# Designing a nanobody against a DUF1820 domain-containing protein

A tryptophan in a loop is the most distinctive residue of this site, its broad ring lying near a helical methionine and several strands. The target is a DUF1820 domain-containing protein, possibly just one domain of it, and the binder is a 113-residue nanobody. All structures and binding effects here are predicted, not measured.

Target sequence: MTKRESPIYKVIFLNQGQVFEMYAKQIYQSDLWGFLEVEEFVFGERTTVVVDPSEEKLKAQFEGVVRSFVPMHSIVRIDEVERMGTPKISEAKGTGNVMPFPVPMPEK

Starting nanobody: QVQLQESGGGLVQPGGSLRLSCAASGTSSLKILAGWYRQAPGKERELVASIFSNGKPYYAESVEGRFTISRDNVKNTLYLQMNSLKPEDTAMYYCRDFSSGSWGQGTQVTVSS

The predicted pose of the binder on its target:
Amino acid sequence: MTKRESPIYKVIFLNQGQVFEMYAKQIYQSDLWGFLEVEEFVFGERTTVVVDPSEEKLKAQFEGVVRSFVPMHSIVRIDEVERMGTPKISEAKGTGNVMPFPVPMPEK
Amino acid sequence: QVQLQESGGGLVQPGGSLRLSCAASGTSSLKILAGWYRQAPGKERELVASIFSNGKPYYAESVEGRFTISRDNVKNTLYLQMNSLKPEDTAMYYCRDFSSGSWGQGTQVTVSS
Repeated sequence: MTKRESPIYKVIFLNQGQVFEMYAKQIYQSDLWGFLEVEEFVFGERTTVVVDPSEEKLKAQFEGVVRSFVPMHSIVRIDEVERMGTPKISEAKGTGNVMPFPVPMPEK
Repeated sequence: QVQLQESGGGLVQPGGSLRLSCAASGTSSLKILAGWYRQAPGKERELVASIFSNGKPYYAESVEGRFTISRDNVKNTLYLQMNSLKPEDTAMYYCRDFSSGSWGQGTQVTVSS
């Protein structure tokens, strides 16, 4: 048995002014035009008990979710990673002029 | 750092054809998901076509049957063959590599008689 049975994807996307950084084992293009389907979300407090309010909020928010339809235009970036990190949700704004993600799609 | 360079745009009459190219350099690979977007004057940028790592293409309904997206994995280049062009296809066309999140600078396509 080599290594890993399946890849883990880190998917970063914007939703209503918030940046979501999530990990999932399955992604594919949806038959719904313009959407990516993301399945098998993973939440990684496995090795230690990490009480991160952002991760706990995400875990609760995605409890029972089988798949999510993520608009491709809201996707900032997708990485294939060797292991998951900590899922996060944060505000997309900074101190005025901070550009968190210029857009998941270029503006205009 | 990833750099994407589009080319192949131009002025063409209705019914004509153009082939757009997007050469990826730097650390970009166009591996997982890549696509073409367009932005017409006064409108928001919209997805036109995408291609997944398994080579399966997807198209906006407005271009299906007329446009063909393809990828050359050896040259790390994304293509968009545009046939039966209409005035409504006039826009700046942008390449996007989702694995790096990068965009190209765009190439103008103008369809006018």

Numbering is sequential along each chain, with no antibody scheme. Replacements are always in the nanobody, and each candidate is compared with the parent sequence, meaning the best design so far.

## CDR1 and CDR2 between target Trp33 and Ile78

The L33I+S50G+Y59W change is predicted to hurt. In the parent sequence, Leu33 rests against target Met72, Ser50 hydrogen-bonds to target Gln29, and Tyr59 only grazes target Trp33. The candidate cannot be placed reliably, so its contacts are unknown. Glycine lacks the hydroxyl of Ser50 and isoleucine branches closer to the backbone than leucine, but no single replacement can be blamed.

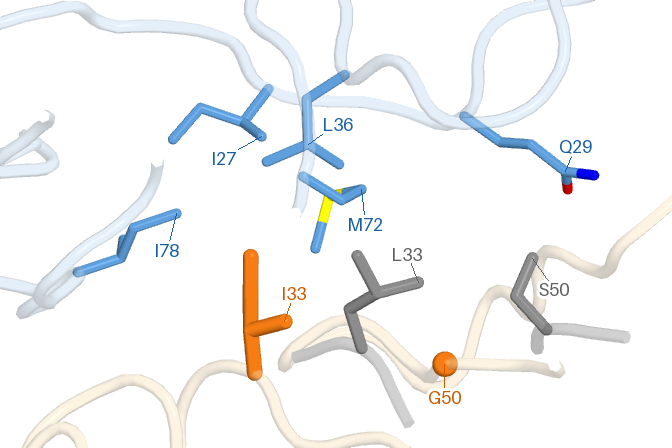
L33I and S50G near target Gln29, Leu36 and Met72, with old side chains in gray, new ones in orange and target residues in blue. Dashes in these pictures mark polar contacts in a single prediction; the text goes by what most predictions agree on, which may be fewer bonds.

In the I32K variant, predicted recognition of the target is poorer. Ile32 in CDR1 lies against target Tyr9 and Ile78, and with lysine there the model finds no convincing arrangement. A flexible, charged side chain is probably a poor substitute on this greasy patch.

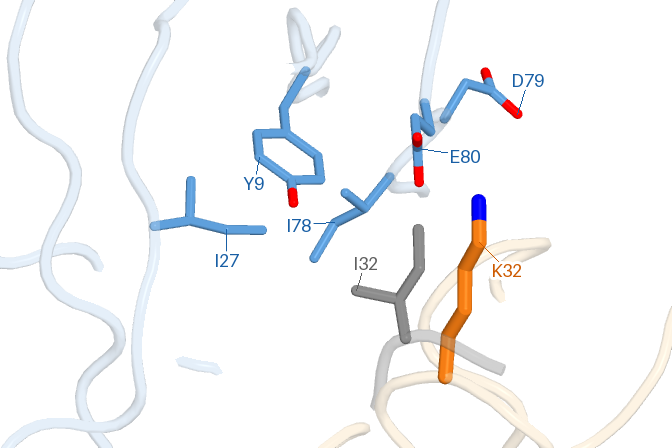
I32K, overlaid on the parent's pose, with target Tyr9, Ile78, Asp79 and Glu80.

## CDR3 beside target Met72, with neighbors in CDR1 and CDR2

For F98D, the model expects binding to fall. Phe98 in CDR3 sets its ring against target Met72 and Ile75 while its backbone hydrogen-bonds to that of target Ile78. The candidate has no dependable placement. Aspartate could still make the backbone bond, so the likely trouble is a small, charged group replacing a ring among nonpolar neighbors.

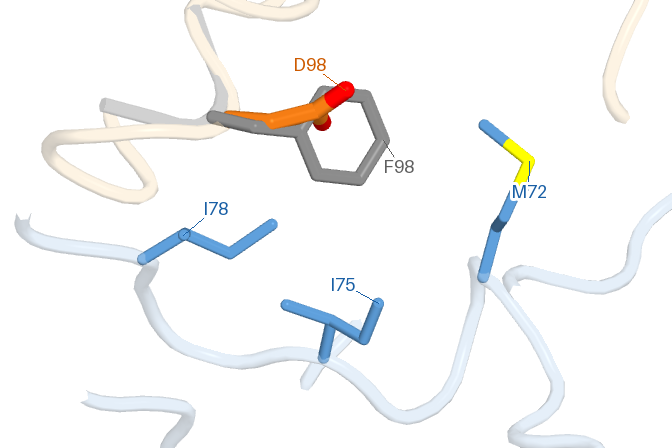
F98D, overlaid on the parent's pose, with target Met72, Ile75 and Ile78.

The F52K+F98L+S99P change also looks harmful in the prediction, and leaves the binding geometry uncertain. It removes the Phe52 ring from target Ile27 and Tyr28, and the Phe98 ring from target Met72 and Ile75. Ser99 only skims target Arg77 to Asp79, but proline would constrain the backbone right beside the bond to target Ile78. Any of these could contribute.

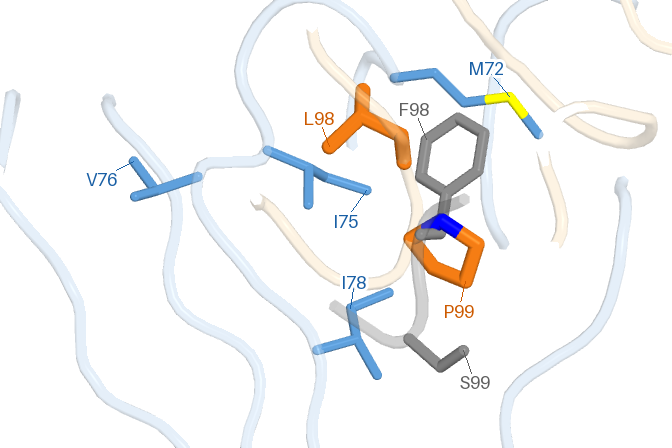
F98L and S99P with target Met72, Ile75, Val76 and Ile78.

In the S53K+F98Y variant, modelled recognition is better, and this becomes the parent sequence. Ser53 in CDR2 has no stable partner, whereas Lys53 reaches a hydrogen bond with target Tyr9 and a salt bridge with target Glu80. Tyr98 keeps the contacts of phenylalanine, also leans on target Ile78, and adds a hydrogen bond to the backbone of target Met72, presumably through its hydroxyl. Both replacements add contacts, so the credit cannot be divided.

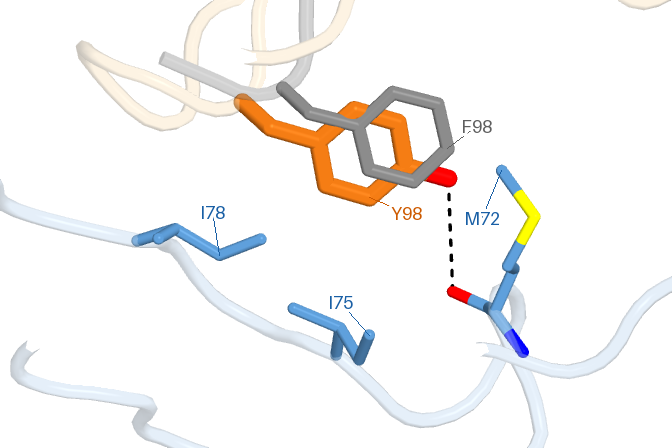
F98Y with target Met72, Ile75 and Ile78.

For Y98V, binding is expected to drop. The model cannot settle on a complex. Valine is hydrophobic, but it has no hydroxyl for the target Met72 backbone and is probably too short to span target Met72, Ile75 and Ile78. Being nonpolar does not appear to be enough here.

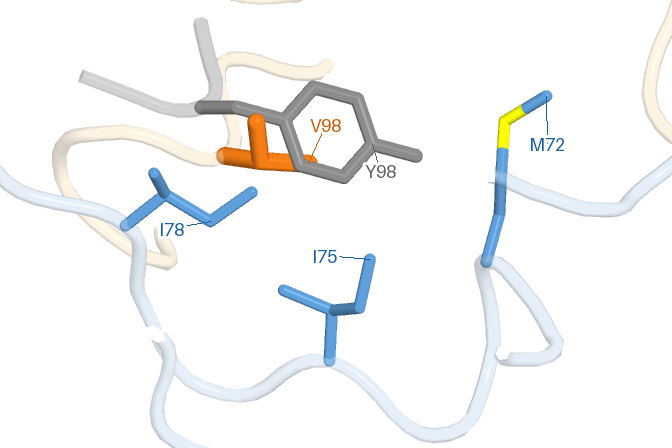
Y98V with target Met72, Ile75 and Ile78.

The K53R+R96P+Y98L change is predicted to hurt badly, and gives no trustworthy placement. In the parent sequence, Arg96 hydrogen-bonds to the backbone of target Ile75, Val76 and Pro100, which proline cannot do. Leucine gives up the ring and hydroxyl of Tyr98, and arginine keeps the charge of Lys53 but alters the group facing target Tyr9 and Glu80. Their separate costs are unknown.

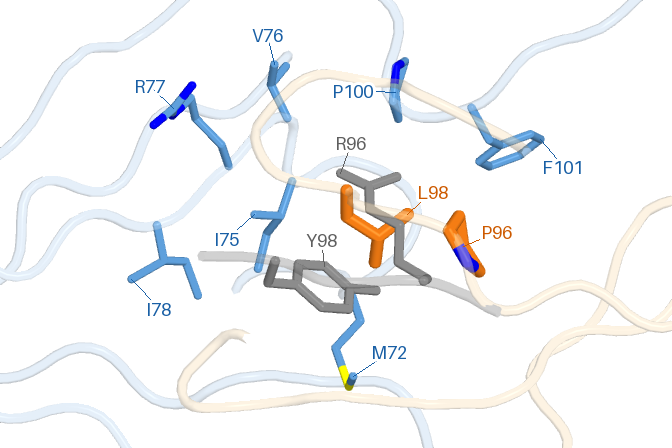
Y98L and R96P, overlaid on the parent's pose, with target Met72, Ile75, Val76, Ile78 and Pro100.

In the I32K variant of this newer parent sequence, predicted recognition is much poorer. Ile32 now lies against target Ile78, Asp79 and Glu80, and those acidic residues might seem to invite a lysine. Yet the complex is again unresolved, which suggests that covering target Ile78 matters more than matching nearby charge.

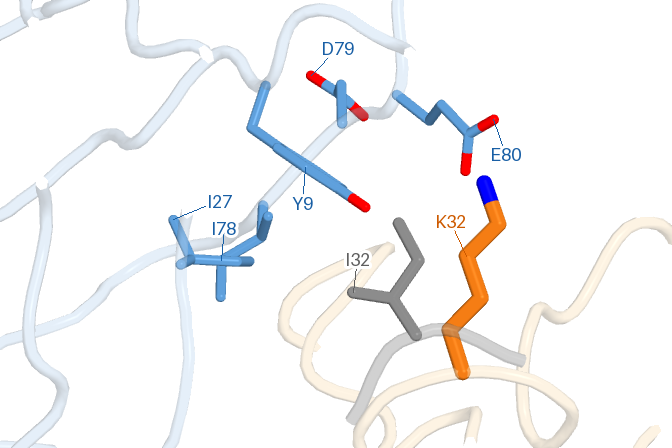
I32K, overlaid on the parent's pose, with target Ile78, Asp79 and Glu80.

## Around target Gln29, Met72 and Val76

For Y58L+R96K+S100L, the model expects binding to rise, and all three replacements are carried forward. Leu58 touches target Gln29 and Trp33 as Tyr58 does. Lys96 loses the arginine's hydrogen bonds to the target backbone, and Leu100 loses the backbone bond from Ser100 to target Arg77. The gains lie elsewhere in CDR2, where Phe52 now meets target Gln29 and the Lys56 backbone hydrogen-bonds to it. A smaller residue 58 may let that loop settle closer, but this candidate cannot show which replacement helps.

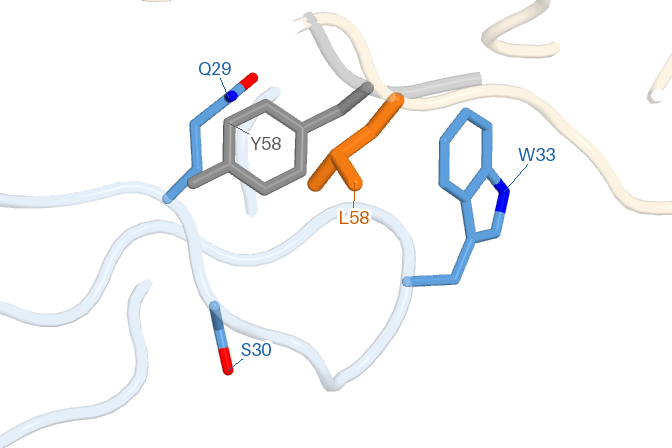
Y58L with target Gln29, Ser30 and Trp33.

The K53R+K96M+G101W change is computed to be very damaging, with no credible bound arrangement. In the parent sequence, Lys53 hydrogen-bonds to target Tyr9, while Lys96 and Gly101 sit loosely near target Val76. Tryptophan may be too bulky, methionine removes a charged donor, and arginine may not reproduce the bond to target Tyr9. The effects cannot be separated.

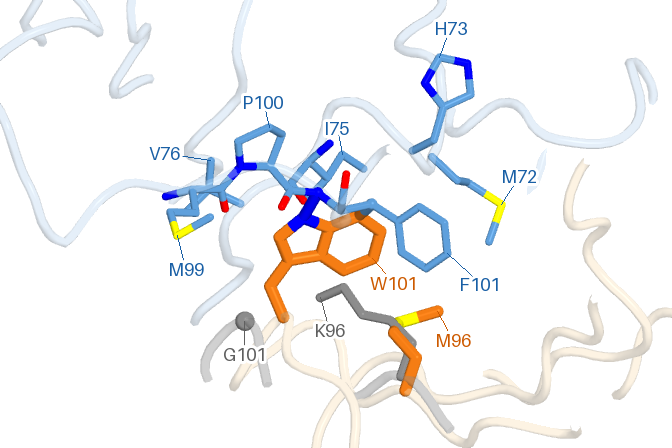
G101W and K96M with target Ile75, Val76, Pro100 and Phe101.

In the L58G variant, predicted recognition improves, making it the new parent sequence. Leu58 presses against target Gln29 and Trp33, while glycine hardly reaches either. Direct contacts therefore do not explain the gain. Removing the side chain may relieve crowding, or allow CDR2 a more suitable backbone shape.

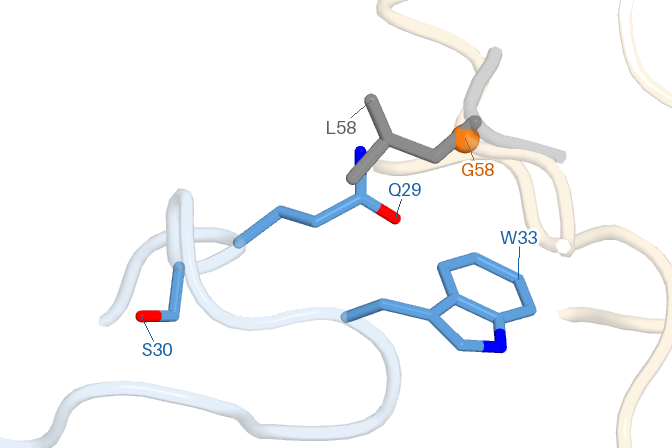
L58G with target Gln29, Ser30 and Trp33.

For L33D, the model expects binding to fall sharply and cannot position the nanobody with confidence. Leu33 in CDR1 supplies a nonpolar partner for target Met72. Aspartate is similarly branched but charged, and stripping water from a carboxylate beside a methionine is likely to be costly.

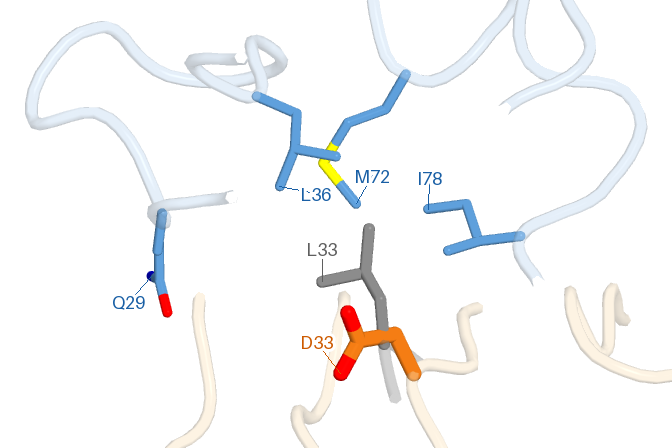
L33D with target Gln29, Leu36, Met72 and Ile78.

The G58Y change, which restores the starting residue, is predicted to do a great deal of harm. Tyrosine makes firmer contact with target Gln29 than glycine does, but Ser50 loses its contact with target Met72 and the Lys56 backbone loses its bond to target Gln29. Together with the leucine result, this suggests that bulk at 58 keeps its neighbors from better interactions.

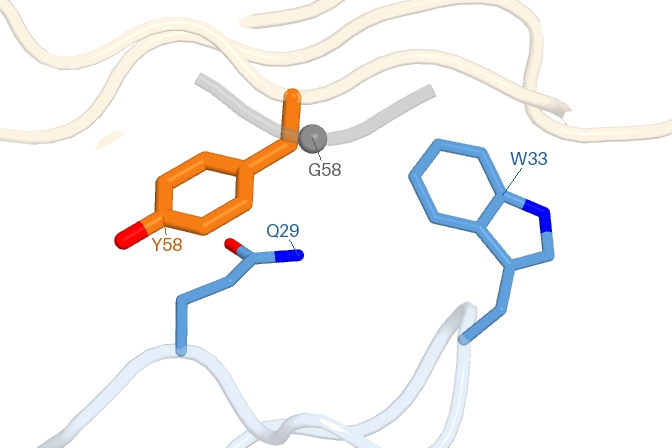
G58Y with target Gln29 and Trp33.

## CDR3 and the framework near target Arg77 and Pro100

In the G101A variant, modelled recognition is essentially intact, and the parent sequence keeps its glycine. Both residues only brush target Val76 and Arg77. Elsewhere, framework Tyr37 gains a hydrogen bond to the target Met72 backbone while Ser50 loses touch with that methionine. There seems to be room for a methyl group, but little reward for it.

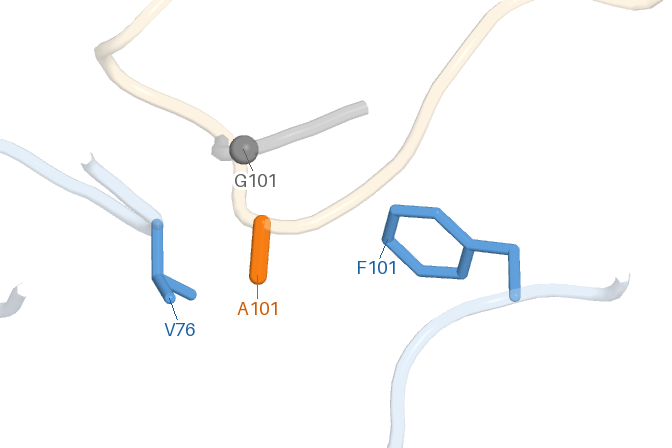
G101A with target Val76 and Phe101.

For L100S, binding is expected to rise, and this return to the starting residue is kept. Leu100 makes only glancing contact with target Arg77, whereas Ser100 recovers the backbone hydrogen bond to it. Framework Trp103 also comes to rest on target Pro100 and hydrogen-bonds to its backbone. A small polar residue probably lets this end of CDR3 seat better, which hints that the earlier triple replacement gained despite its S100L.

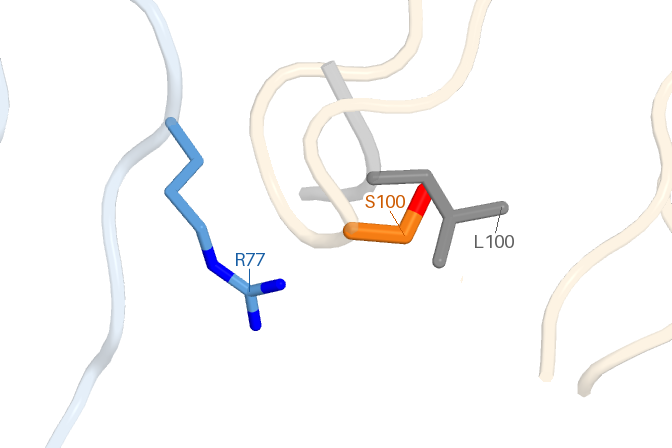
L100S with target Arg77.

The K96I change is predicted to weaken binding and is not kept. In the current parent sequence, Lys96 hydrogen-bonds to the backbone of target Val76. Isoleucine trades that for contact with target Pro102, and Leu33 picks up target Ile78, but Tyr37 loses both its hydrogen bond and its close fit to target His73. The new nonpolar contacts apparently do not repay those losses.

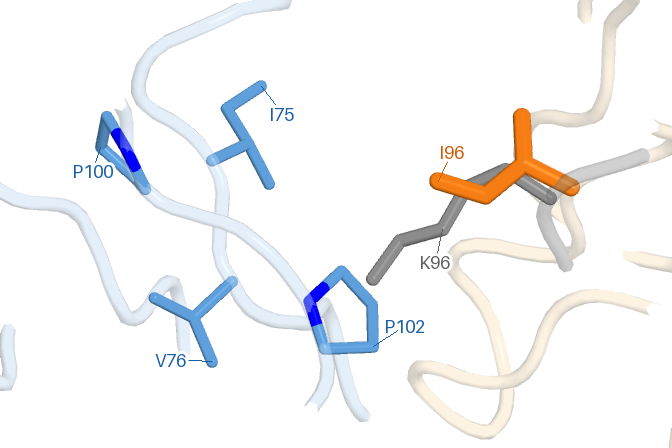
K96I with target Ile75, Val76, Pro100 and Pro102.

## CDR2 near target Gln29 and Tyr9

In the I51H variant, predicted recognition is poorer. Ile51 only just reaches target Gln29, and histidine has no lasting target contact. Ile32 gains contact with target Tyr9, but Lys53 loses its hydrogen bond to that residue. The effect is probably indirect: position 51 usually points into the nanobody's core, where a polar ring could shift CDR2.

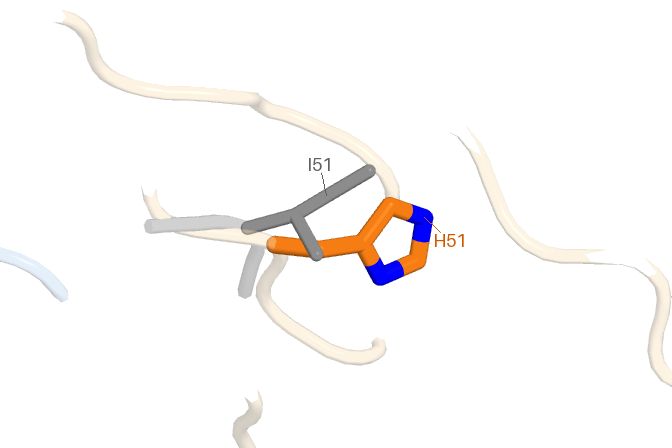
I51H, with no target residue close enough to be drawn.

## What this target wants from a binder

The best design is the L100S candidate, which differs from the start by S53K+Y58G+R96K+F98Y. It is predicted to bind far better than the starting nanobody, although its modelled interface is only moderately confident.

Final nanobody: QVQLQESGGGLVQPGGSLRLSCAASGTSSLKILAGWYRQAPGKERELVASIFKNGKPGYAESVEGRFTISRDNVKNTLYLQMNSLKPEDTAMYYCKDYSSGSWGQGTQVTVSS

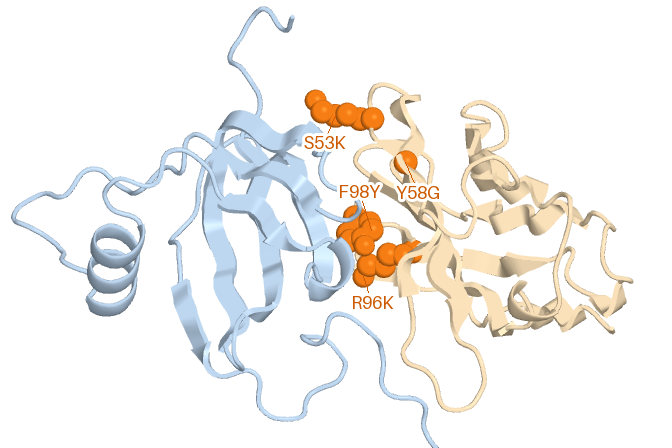
The whole final complex, with the target in pale blue, the nanobody in pale orange and the side chains that differ from the start as orange spheres.

The predictions favor a hydrophobic center: Ile32 against target Ile78, Leu33 against target Met72, and an aromatic residue at 98 spanning both. Tyrosine there also offers a hydrogen bond to the target backbone, though it was never tested alone against phenylalanine.

Around that center, they favor hydrogen bonding from Lys96 to the backbone of target Val76, and from the backbone of a small Ser100 to target Arg77. In CDR2 they favor glycine at 58 and isoleucine over histidine at 51. This leaves Ser50, Phe52 and Lys56 gathered around target Gln29, with Lys56 also forming a salt bridge to target Asp31. Lys53 bonds to target Tyr9, but its salt bridge to target Glu80 does not persist.

The framework carries part of the modelled interface too, although these positions were never varied. Leu47 and Ala60 meet target Trp33, Tyr37 meets target His73, and Arg45 and Trp103 lie against the target stretch from Pro100 to Pro102.

The predictions argue against lysine at 32, aspartate at 33, a small nonaromatic residue at 98, isoleucine at 96, and bulk at 58 or 100. A larger side chain can touch more of this target and still cost its neighbors their contacts.